The target was the flagellar export chaperone FliS from Micrococcales.

Target sequence: MTTALFAPQLSAPQQSAQPTAQPSAAQLAAAQAKRAQLNRDAVLSATPVRLLTMLYDRLMLDLARAETAQVGENWPVASENLLHAQAIVDELTTSLNVTAWDGADGLLAIYTYVSNALIGANIHRDVARTRESIVLLEPLRQAWHEAAGALPAPQTAPSGEGYRGVA

Starting minibinder sequence: NKKEKLKRIKRILTMSPKEMEKEYSEINKLAKELGEDSEEEKKIIKKFFKNLKSKEMKKFIMFELKFWFELD

Backbone model:
């Protein structure tokens, strides 16, 4: 949806303004603002279970965006996404209760390793460390979603009410 | 405390990468002096994933989820 909207319009306005085929910059900004508002509403109303799975989903999104940016040598975008991913990993590490779980030491080791790997991926522009982190974290994300689906769903209204306004 | 934890998580989830970069770039400069990753650390992690692939992974996740829920 977002990718093709800007590429074709740079030089050939065959007739004046044909906005029906492509959204204007104002329309794109409004759509992004609405999407951000819906995301904010979903986050603010989310239960703790959903927040954890949302953290993992966002972490993997950040890493995928960083990898794509690294391949395209868009280092500022790569850095932004790697830093956001680092913040998520740091929060996961801080929130981990290592004294309550026999396996928590292993998860702590994974988070510590990934944290260092993402710092190195950014500083050294090393896409391999980003890819390694994705490989290490994806099985965890899948396991979190599987476990969350086994729990009763809370009765919290998500953002974007299902029928009427989404704002 | 647990309320502050939830506030941090919600903030991270609503921040853009660009907003996060403003806060985190100085931390990365300070962390630049970290040592090299060791092959021993990688071996420990690979062993962990082999052990976590089945029943223990589910048990581990259920305990973590219970603590997250009890923090609200």
């Amino acid at each position: 949806m977002t990718t093709a909207l800007f590429a074709p319009q740079l030089s050939a306005p065959q007739q004046s303004a044909q906005p029906t085929a492509q959204p204007s910059a104002a329309q794109l900004a409004a759509a992004q603002a609405k999407r951000a508002q819906l995301n904010r509403d979903a986050v603010l109303s989310a239960t703790p279970v959903r927040l954890l799975t949302m953290l993992y989903d966002r972490l993997m999104l950040d890493l995928a965006r960083a990898e794509t940016a690294q391949v395209g040598e868009n280092w500022p975008v790569a850095s932004e996404n790697l830093l956001h991913a680092q913040a998520i990993v740091d929060e996961l590490t801080t929130s981990l209760n290592v004294t309550a779980w026999d396996g928590a030491d292993g998860l702590l080791a994974i988070y510590t390793y990934v944290s260092n790997a993402l710092i190195g991926a950014n500083i050294h522009r090393d896409v391999a460390r980003t890819r390694e982190s994705i490989v290490l974290l994806e099985p965890l994300r899948q396991a979190w979603h599987e476990a969350a689906g086994a729990l009763p769903a809370p009765q919290t209204a998500p953002s974007g009410e299902g029928y009427r306004g989404v704002a | 405390n647990k309320k502050e934890k939830l506030k941090r998580i919600k903030r991270i989830l609503t921040m853009s990468p660009k907003e996060m970069e403003k806060e985190y770039s100085e931390i990365n400069k300070l962390a630049k002096e970290l040592g090299e990753d060791s092959e021993e650390e990688k071996k420990i992690i690979k062993k962990f994933f082999k052990n976590l692939k089945s029943k223990e992974m589910k048990k581990f996740i259920m305990f973590e989820l219970k603590f997250w829920f009890e923090l609200d």

All structures and binding effects described here were computed, and none was measured.

## Mutant 1

Tyr24→His replaced a residue in binder helix 2 that lay against target Leu83, Gln86 and Ala87 and hydrogen-bonded to Asp90. Predicted affinity was about the same, so the start remained the running best. The shorter histidine only grazed Leu83, suggesting that the tyrosine's contacts contributed little.

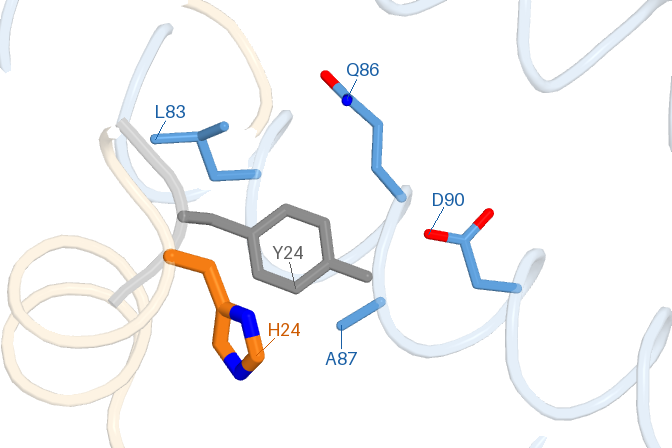
Tyr24→His beside target Leu83, Gln86, Ala87 and Asp90, with the old side chain gray, the new one orange and target residues blue. These views use one predicted model apiece and draw its polar contacts as dashes; the text counts only contacts that most of the models share.

## Mutant 2

Early in binder helix 2, Pro17→His altered a contact with target Glu80 and Asn81. Predicted affinity hardly moved, and the edit was dropped. Histidine still touched Glu80. Binder Leu13 and Met15 lost backbone hydrogen bonds to the target, perhaps offset by new packing from helix 4.

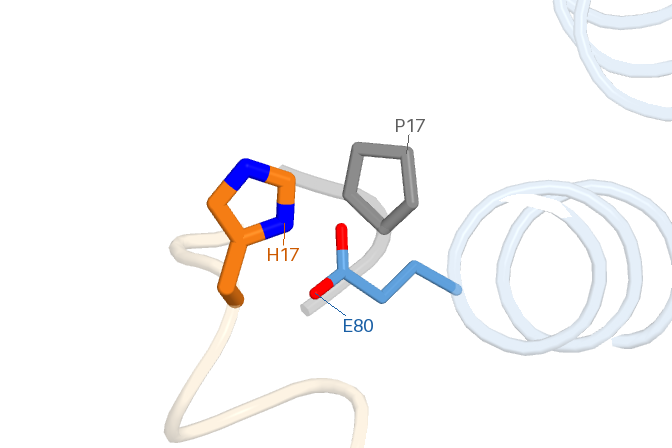
Pro17→His near target Glu80, with the old binder laid onto the new pose.

## Mutant 3

This mutant combined Lys10→Thr and Leu13→Ile in helix 1 with Phe60→Leu in helix 4. Lys10 had touched target Val43 and Leu51; Leu13, target Val43, Met54, Leu55 and Arg58; and Phe60, target Trp101, Ala104 and Leu107. Predicted affinity was lower, and the edits were discarded. No reliable pose emerged, but β-branched threonine and isoleucine may have suited the closely packed helix poorly.

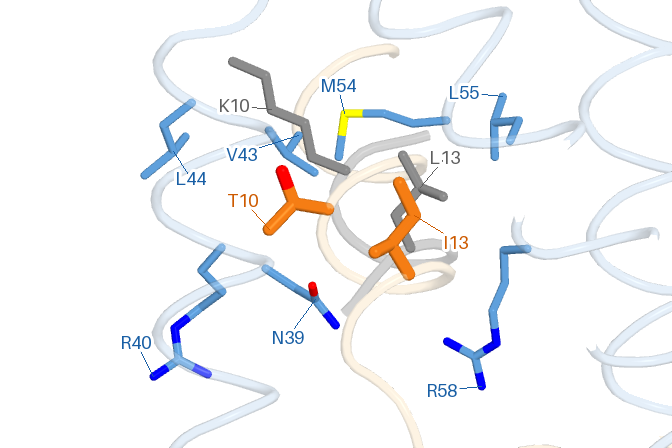
Leu13→Ile and Lys10→Thr near target Val43, Met54, Leu55 and Arg58.

## Mutant 4

Leu13→Tyr changed the same packed binder position, alongside Lys58→Ser and Phe69→Leu in helix 4. Lys58 had lacked a stable partner, while Phe69 had rested on target Pro48 and Val49. The combination had lower predicted affinity and was set aside. Its placement was uncertain, though a bulky, more polar tyrosine could have crowded the patch around target Met54 and Leu55.

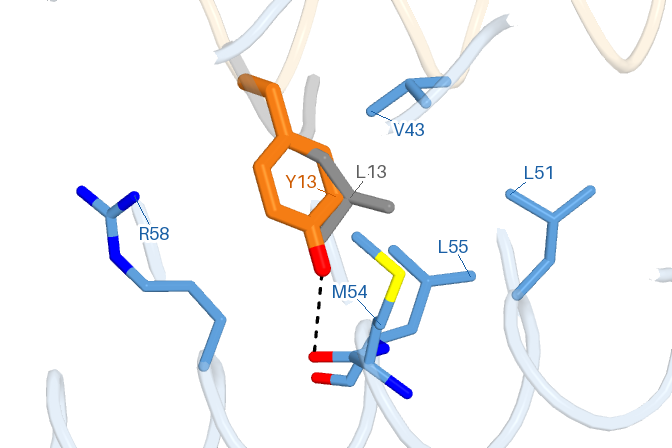
Leu13→Tyr among target Val43, Leu51, Met54, Leu55 and Arg58.

## Mutant 5

Leu6→Ala shortened a helix 1 side chain that only brushed target Leu51. With predicted affinity essentially unchanged, the running best stood. Alanine made the same marginal contact, so there was probably little packing to lose.

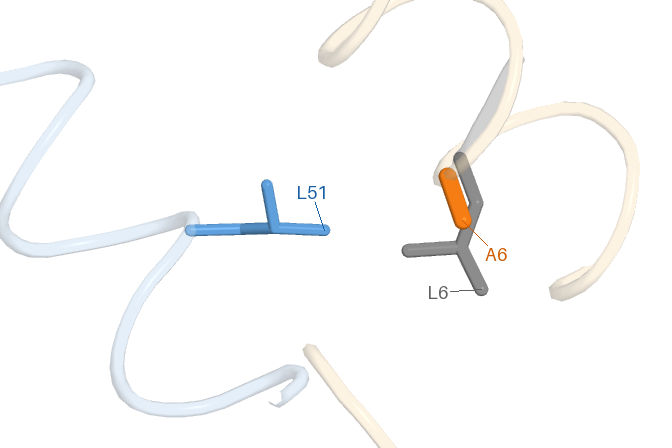
Leu6→Ala next to target Leu51.

## Mutant 6

Ile12→Phe, Lys18→Leu and Tyr24→Arg spanned binder helices 1 and 2. Ile12 had packed against target Ile88 and Glu91, Lys18 had formed a salt bridge with target Glu80, and Tyr24 had reached target Asp90. Predicted affinity came out lower, and none was kept. The complex could not be modelled confidently; crowding by the rigid phenyl ring and loss of the charge pair were both possible causes.

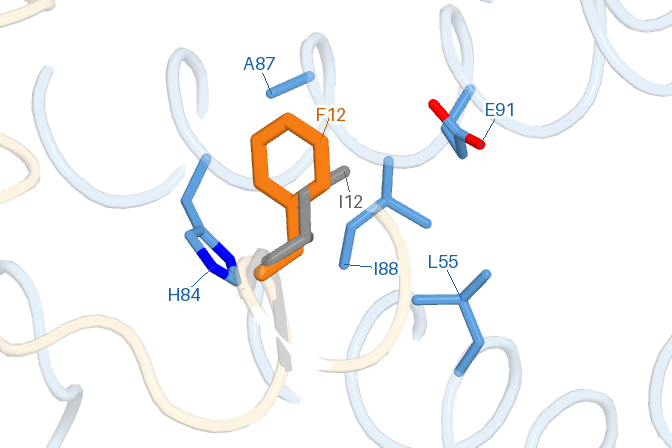
Ile12→Phe near target Leu55, His84, Ile88 and Glu91.

## Mutant 7

Ser25→Asn in helix 2 accompanied Phe60→Pro and Glu64→Leu in helix 4. Ser25 had skimmed target Leu83, Phe60 had covered target Trp101, Ala104 and Leu107, and Glu64 had touched target Trp144. Predicted affinity stayed level, leaving the running best in place. Asn25 packed against Leu83, Pro60 retained only Trp101, and Leu64 reached Trp101, Leu107 and Trp144. Leucine's nonpolar contacts may have compensated for the missing ring and proline's poor fit in helices.

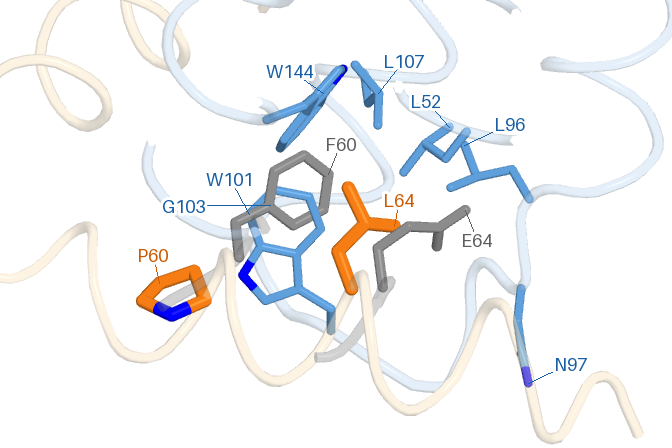
Glu64→Leu and Phe60→Pro near target Trp101, Leu107 and Trp144.

## Mutant 8

In binder helix 3, Ile45→Val trimmed a side chain seated on target Ala109, Ile110 and Tyr113. The mutant was similar in predicted affinity and was not retained. Valine exchanged Ala109 for target Leu136, apparently preserving enough hydrophobic packing despite its smaller size.

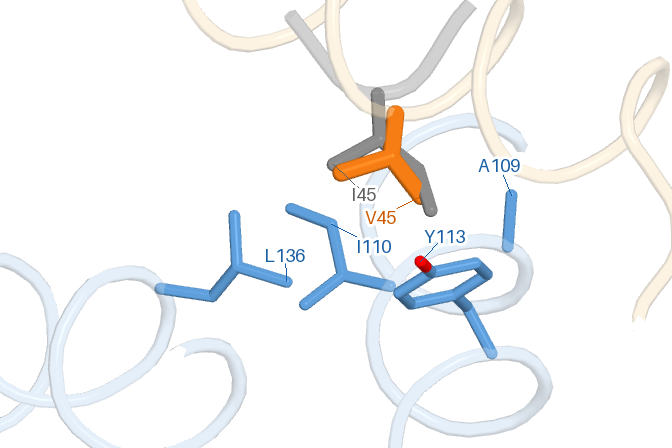
Ile45→Val among target Ala109, Ile110, Tyr113 and Leu136.

## Mutant 9

Asp37→Ile changed the loop between binder helices 2 and 3, where aspartate had made glancing contact with target Arg129. Predicted affinity was higher, and this mutant became the running best. Ile37 settled against target Tyr113, and binder Leu34 gained contact with target Asn116. Covering the aromatic ring with a nonpolar side chain probably outweighed losses elsewhere, including binder Lys42's contact with that same ring.

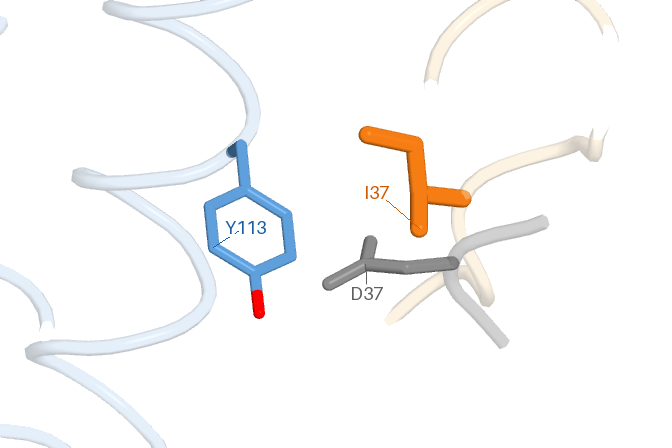
Asp37→Ile beside target Tyr113, with the old binder laid onto the new pose.

## Mutant 10

Met62→Val shortened a helix 4 residue touching target Ala147 and Leu151. No clear change in predicted affinity followed, and methionine stayed. Valine made no lasting contact, but binder Leu65 picked up Leu151, possibly making up the difference.

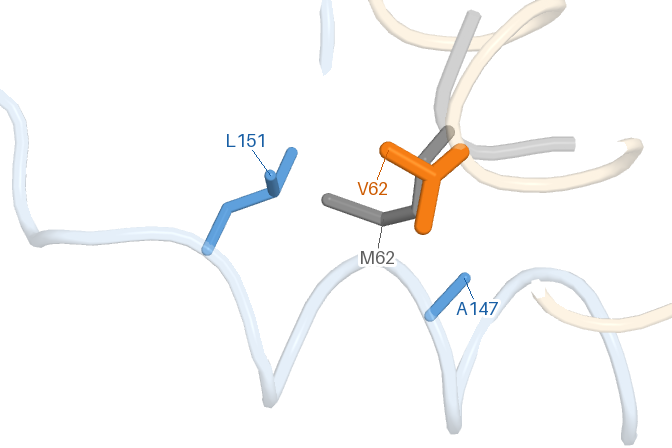
Met62→Val near target Ala147 and Leu151.

## Mutant 11

Glu41→Asp in helix 3 came with Phe60→Trp and Phe69→Glu in helix 4. Glu41 had grazed target Ala109, Phe60 had met target Trp101 and Gly103, and Phe69 had covered target Pro48 and Val49. Predicted affinity was much higher, and all three edits entered the running best.

Asp41 had no stable partner, Trp60 lay against target Trp101 and Asp102, and Glu69 retained Val49. The broader indole may have fitted the target loop better, and glutamate may have suited a partly exposed position. These modest contact changes did not explain the size of the gain or single out an edit.

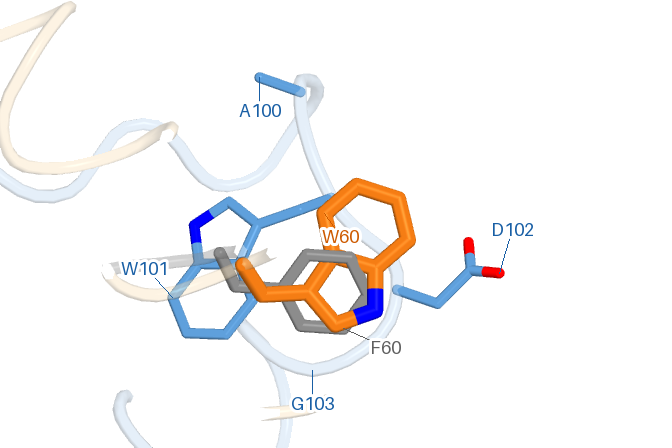
Phe60→Trp beside target Ala100, Trp101, Asp102 and Gly103.

## Mutant 12

Phe48→Gln replaced a helix 3 ring that contacted target Gly106, Leu107, Ile110 and Leu140. This lowered predicted affinity, so phenylalanine was kept. Glutamine scarcely reached target Ala109, and binder Ile37 and Ile45 also lost packing. A polar amide apparently could not fill this hydrophobic site, and a new salt bridge from binder Glu36 to target Arg129 did not compensate.

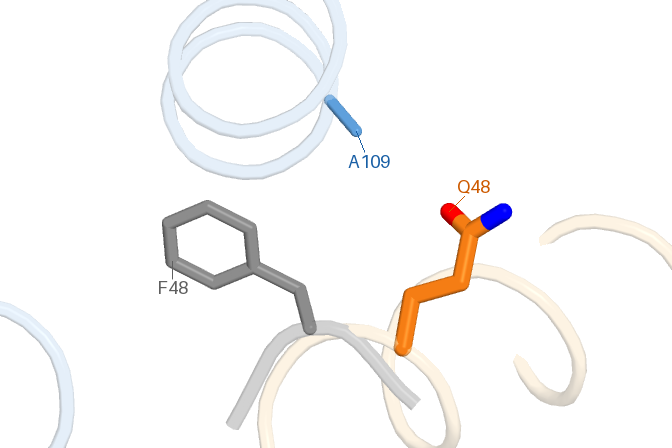
Phe48→Gln near target Ala109, with the old binder laid onto the new pose.

## Mutant 13

The edits were Met15→Gln, in the loop after helix 1, Tyr24→Ile and Glu64→Trp. The Met15 backbone had hydrogen-bonded to target Arg58 and His84, Tyr24 had touched target Leu83 and Ala87, and Glu64 had met target Trp144. Much lower predicted affinity ruled the mutant out. Gln15 lost the His84 bond and Ile24 lost Ala87, while Trp64 added target Ser95 and Leu96. Its bulk, or looser seating of binder helix 2, may have been responsible.

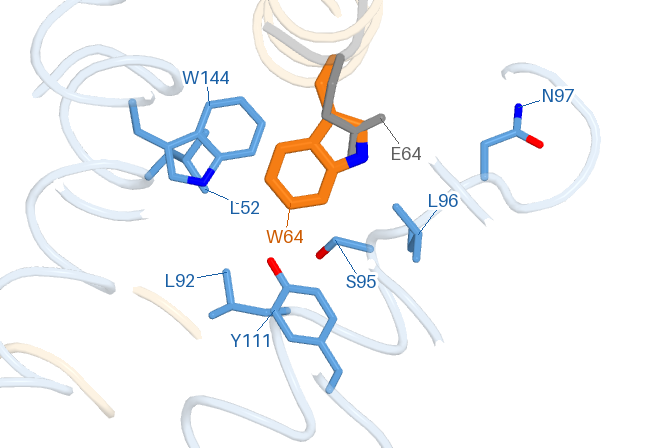
Glu64→Trp near target Ser95, Leu96 and Trp144.

## Mutant 14

Lys18→Ser, Tyr24→Phe and Trp60→His altered binder contacts with target Glu80, with Leu83 and Ala87, and with Trp101 and Asp102, respectively. Predicted affinity was comparable, and the running best was unchanged. Ser18 only brushed Glu80, Phe24 made no persistent contact, and His60 stayed on Trp101. Both helix 2 contacts therefore seemed dispensable, and a smaller ring appeared adequate at position 60 in this combination.

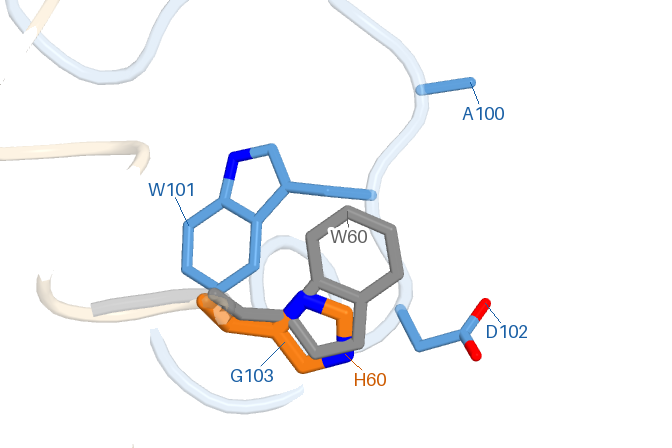
Trp60→His beside target Ala100, Trp101, Asp102 and Gly103.

## Mutant 15

Phe49→Leu in helix 3 joined Glu64→Val and Phe67→Leu in helix 4. Phe49 had contacted target Ile110, Leu136, Pro139 and Leu140; Glu64, target Trp144; and Phe67, target Asn97. The mutant showed higher predicted affinity and became the running best.

Leu49 kept only Ile110, Leu67 skimmed target Ala100, and Val64 touched both target Trp101 and Trp144. Replacing a charge with a compact nonpolar group beside these rings plausibly helped, although no edit was isolated. Binder Glu33 also gained a salt bridge to target Arg129, and binder Asn28 and Leu34 gained hydrogen bonds.

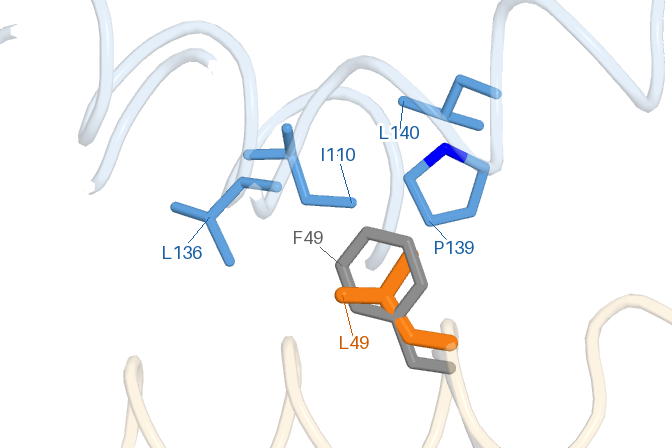
Phe49→Leu near target Ile110, Leu136, Pro139 and Leu140.

## Mutant 16

This mutant carried Tyr24→Gln, Glu33→Leu and Trp60→Lys. Tyr24 had hydrogen-bonded to target Asp90, loop residue Glu33 had engaged target His124 and Arg129, and Trp60 had rested on target Trp101 and Asp102. Predicted affinity was far lower, and the edits were dropped. Gln24 preserved the tyrosine's contacts and Lys60 added a salt bridge to Asp102, but Leu33 lost both partners. The cost probably came from losing those polar links, the aromatic surface at position 60, or both.

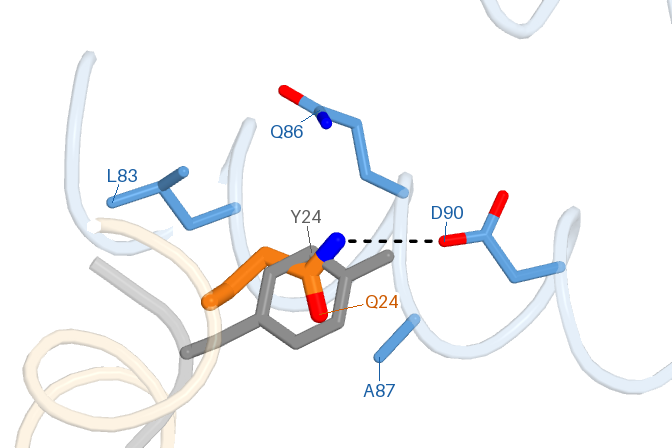
Tyr24→Gln beside target Leu83, Gln86, Ala87 and Asp90.

## Mutant 17

Lys10→Leu, Ile45→Leu and Lys66→Trp affected binder helices 1, 3 and 4. Lys10 had touched target Val43 and Leu51, Ile45 had sat on target Ala109, Ile110 and Tyr113, and Lys66 had lacked a regular partner. Predicted affinity fell sharply, so the running best remained. No dependable pose was available to explain this. Altered branching at position 45, or replacing the lysines with hydrophobic groups, might have disturbed packing.

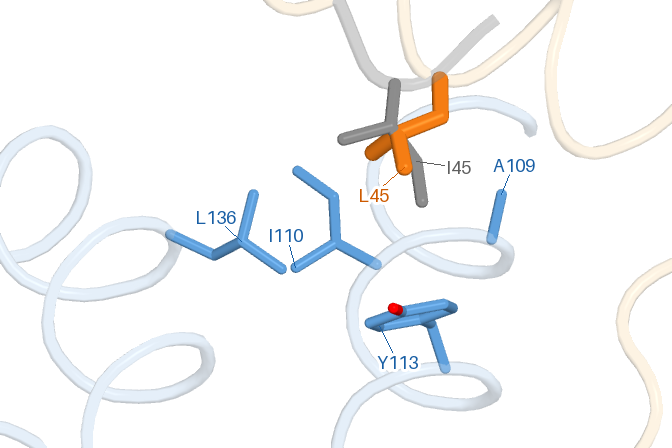
Ile45→Leu among target Ala109, Ile110, Tyr113 and Leu136.

## Mutant 18

Phe48→Ser and Leu49→Phe in helix 3 were combined with Leu71→Ile in helix 4. Phe48 had occupied a site including target Trp101, Leu107, Ile110 and Leu140, while Leu49 had touched Ile110 and Leu71 had met target Pro48. The result was much lower predicted affinity, and the mutant was discarded. Its pose was unresolved, but loss of the Phe48 ring was a likely contributor, consistent with mutant 12.

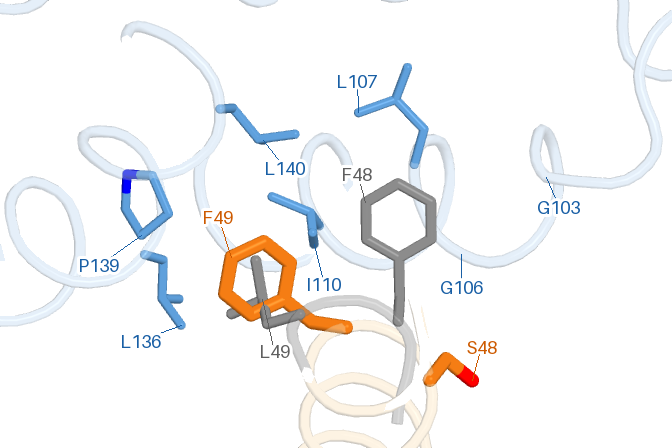
Phe48→Ser and Leu49→Phe near target Leu107, Ile110 and Leu140, with the mutant laid onto the earlier design's pose.

## Final design and target preferences

Mutant 15 was the best overall, with much higher predicted affinity than the start. It carried Asp37→Ile, Glu41→Asp, Phe49→Leu, Phe60→Trp, Glu64→Val, Phe67→Leu and Phe69→Glu.

Final sequence: NKKEKLKRIKRILTMSPKEMEKEYSEINKLAKELGEISEEDKKIIKKFLKNLKSKEMKKWIMFVLKLWEELD

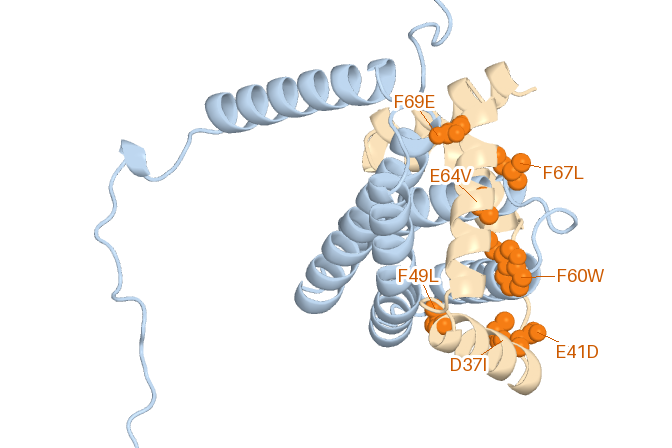
The final complex, with the target pale blue, the binder pale orange and side chains that differ from the start as orange spheres.

The predictions favored hydrophobic coverage of the target around Leu107, Ile110 and Tyr113. Single edits gave the clearest support, for phenylalanine at binder position 48 and isoleucine at 37, with either isoleucine or valine at 45. Combined edits pointed less directly to an aromatic residue at 60 against target Trp101, a compact nonpolar residue at 64 beside target Trp144, and glutamate at 33 facing target His124 and Arg129. They also favored retaining binder Lys10, Ile12 and Leu13 in helix 1, near the backbone hydrogen bonds to target Arg58 and His84.

Binder positions 6, 17, 24 and 62 tolerated the single edits tried. The predictions disfavored polar replacements at 48 and, on evidence from combinations alone, larger rings at 12, 13 or 64 and the joint loss of the charge at 33 and the ring at 60.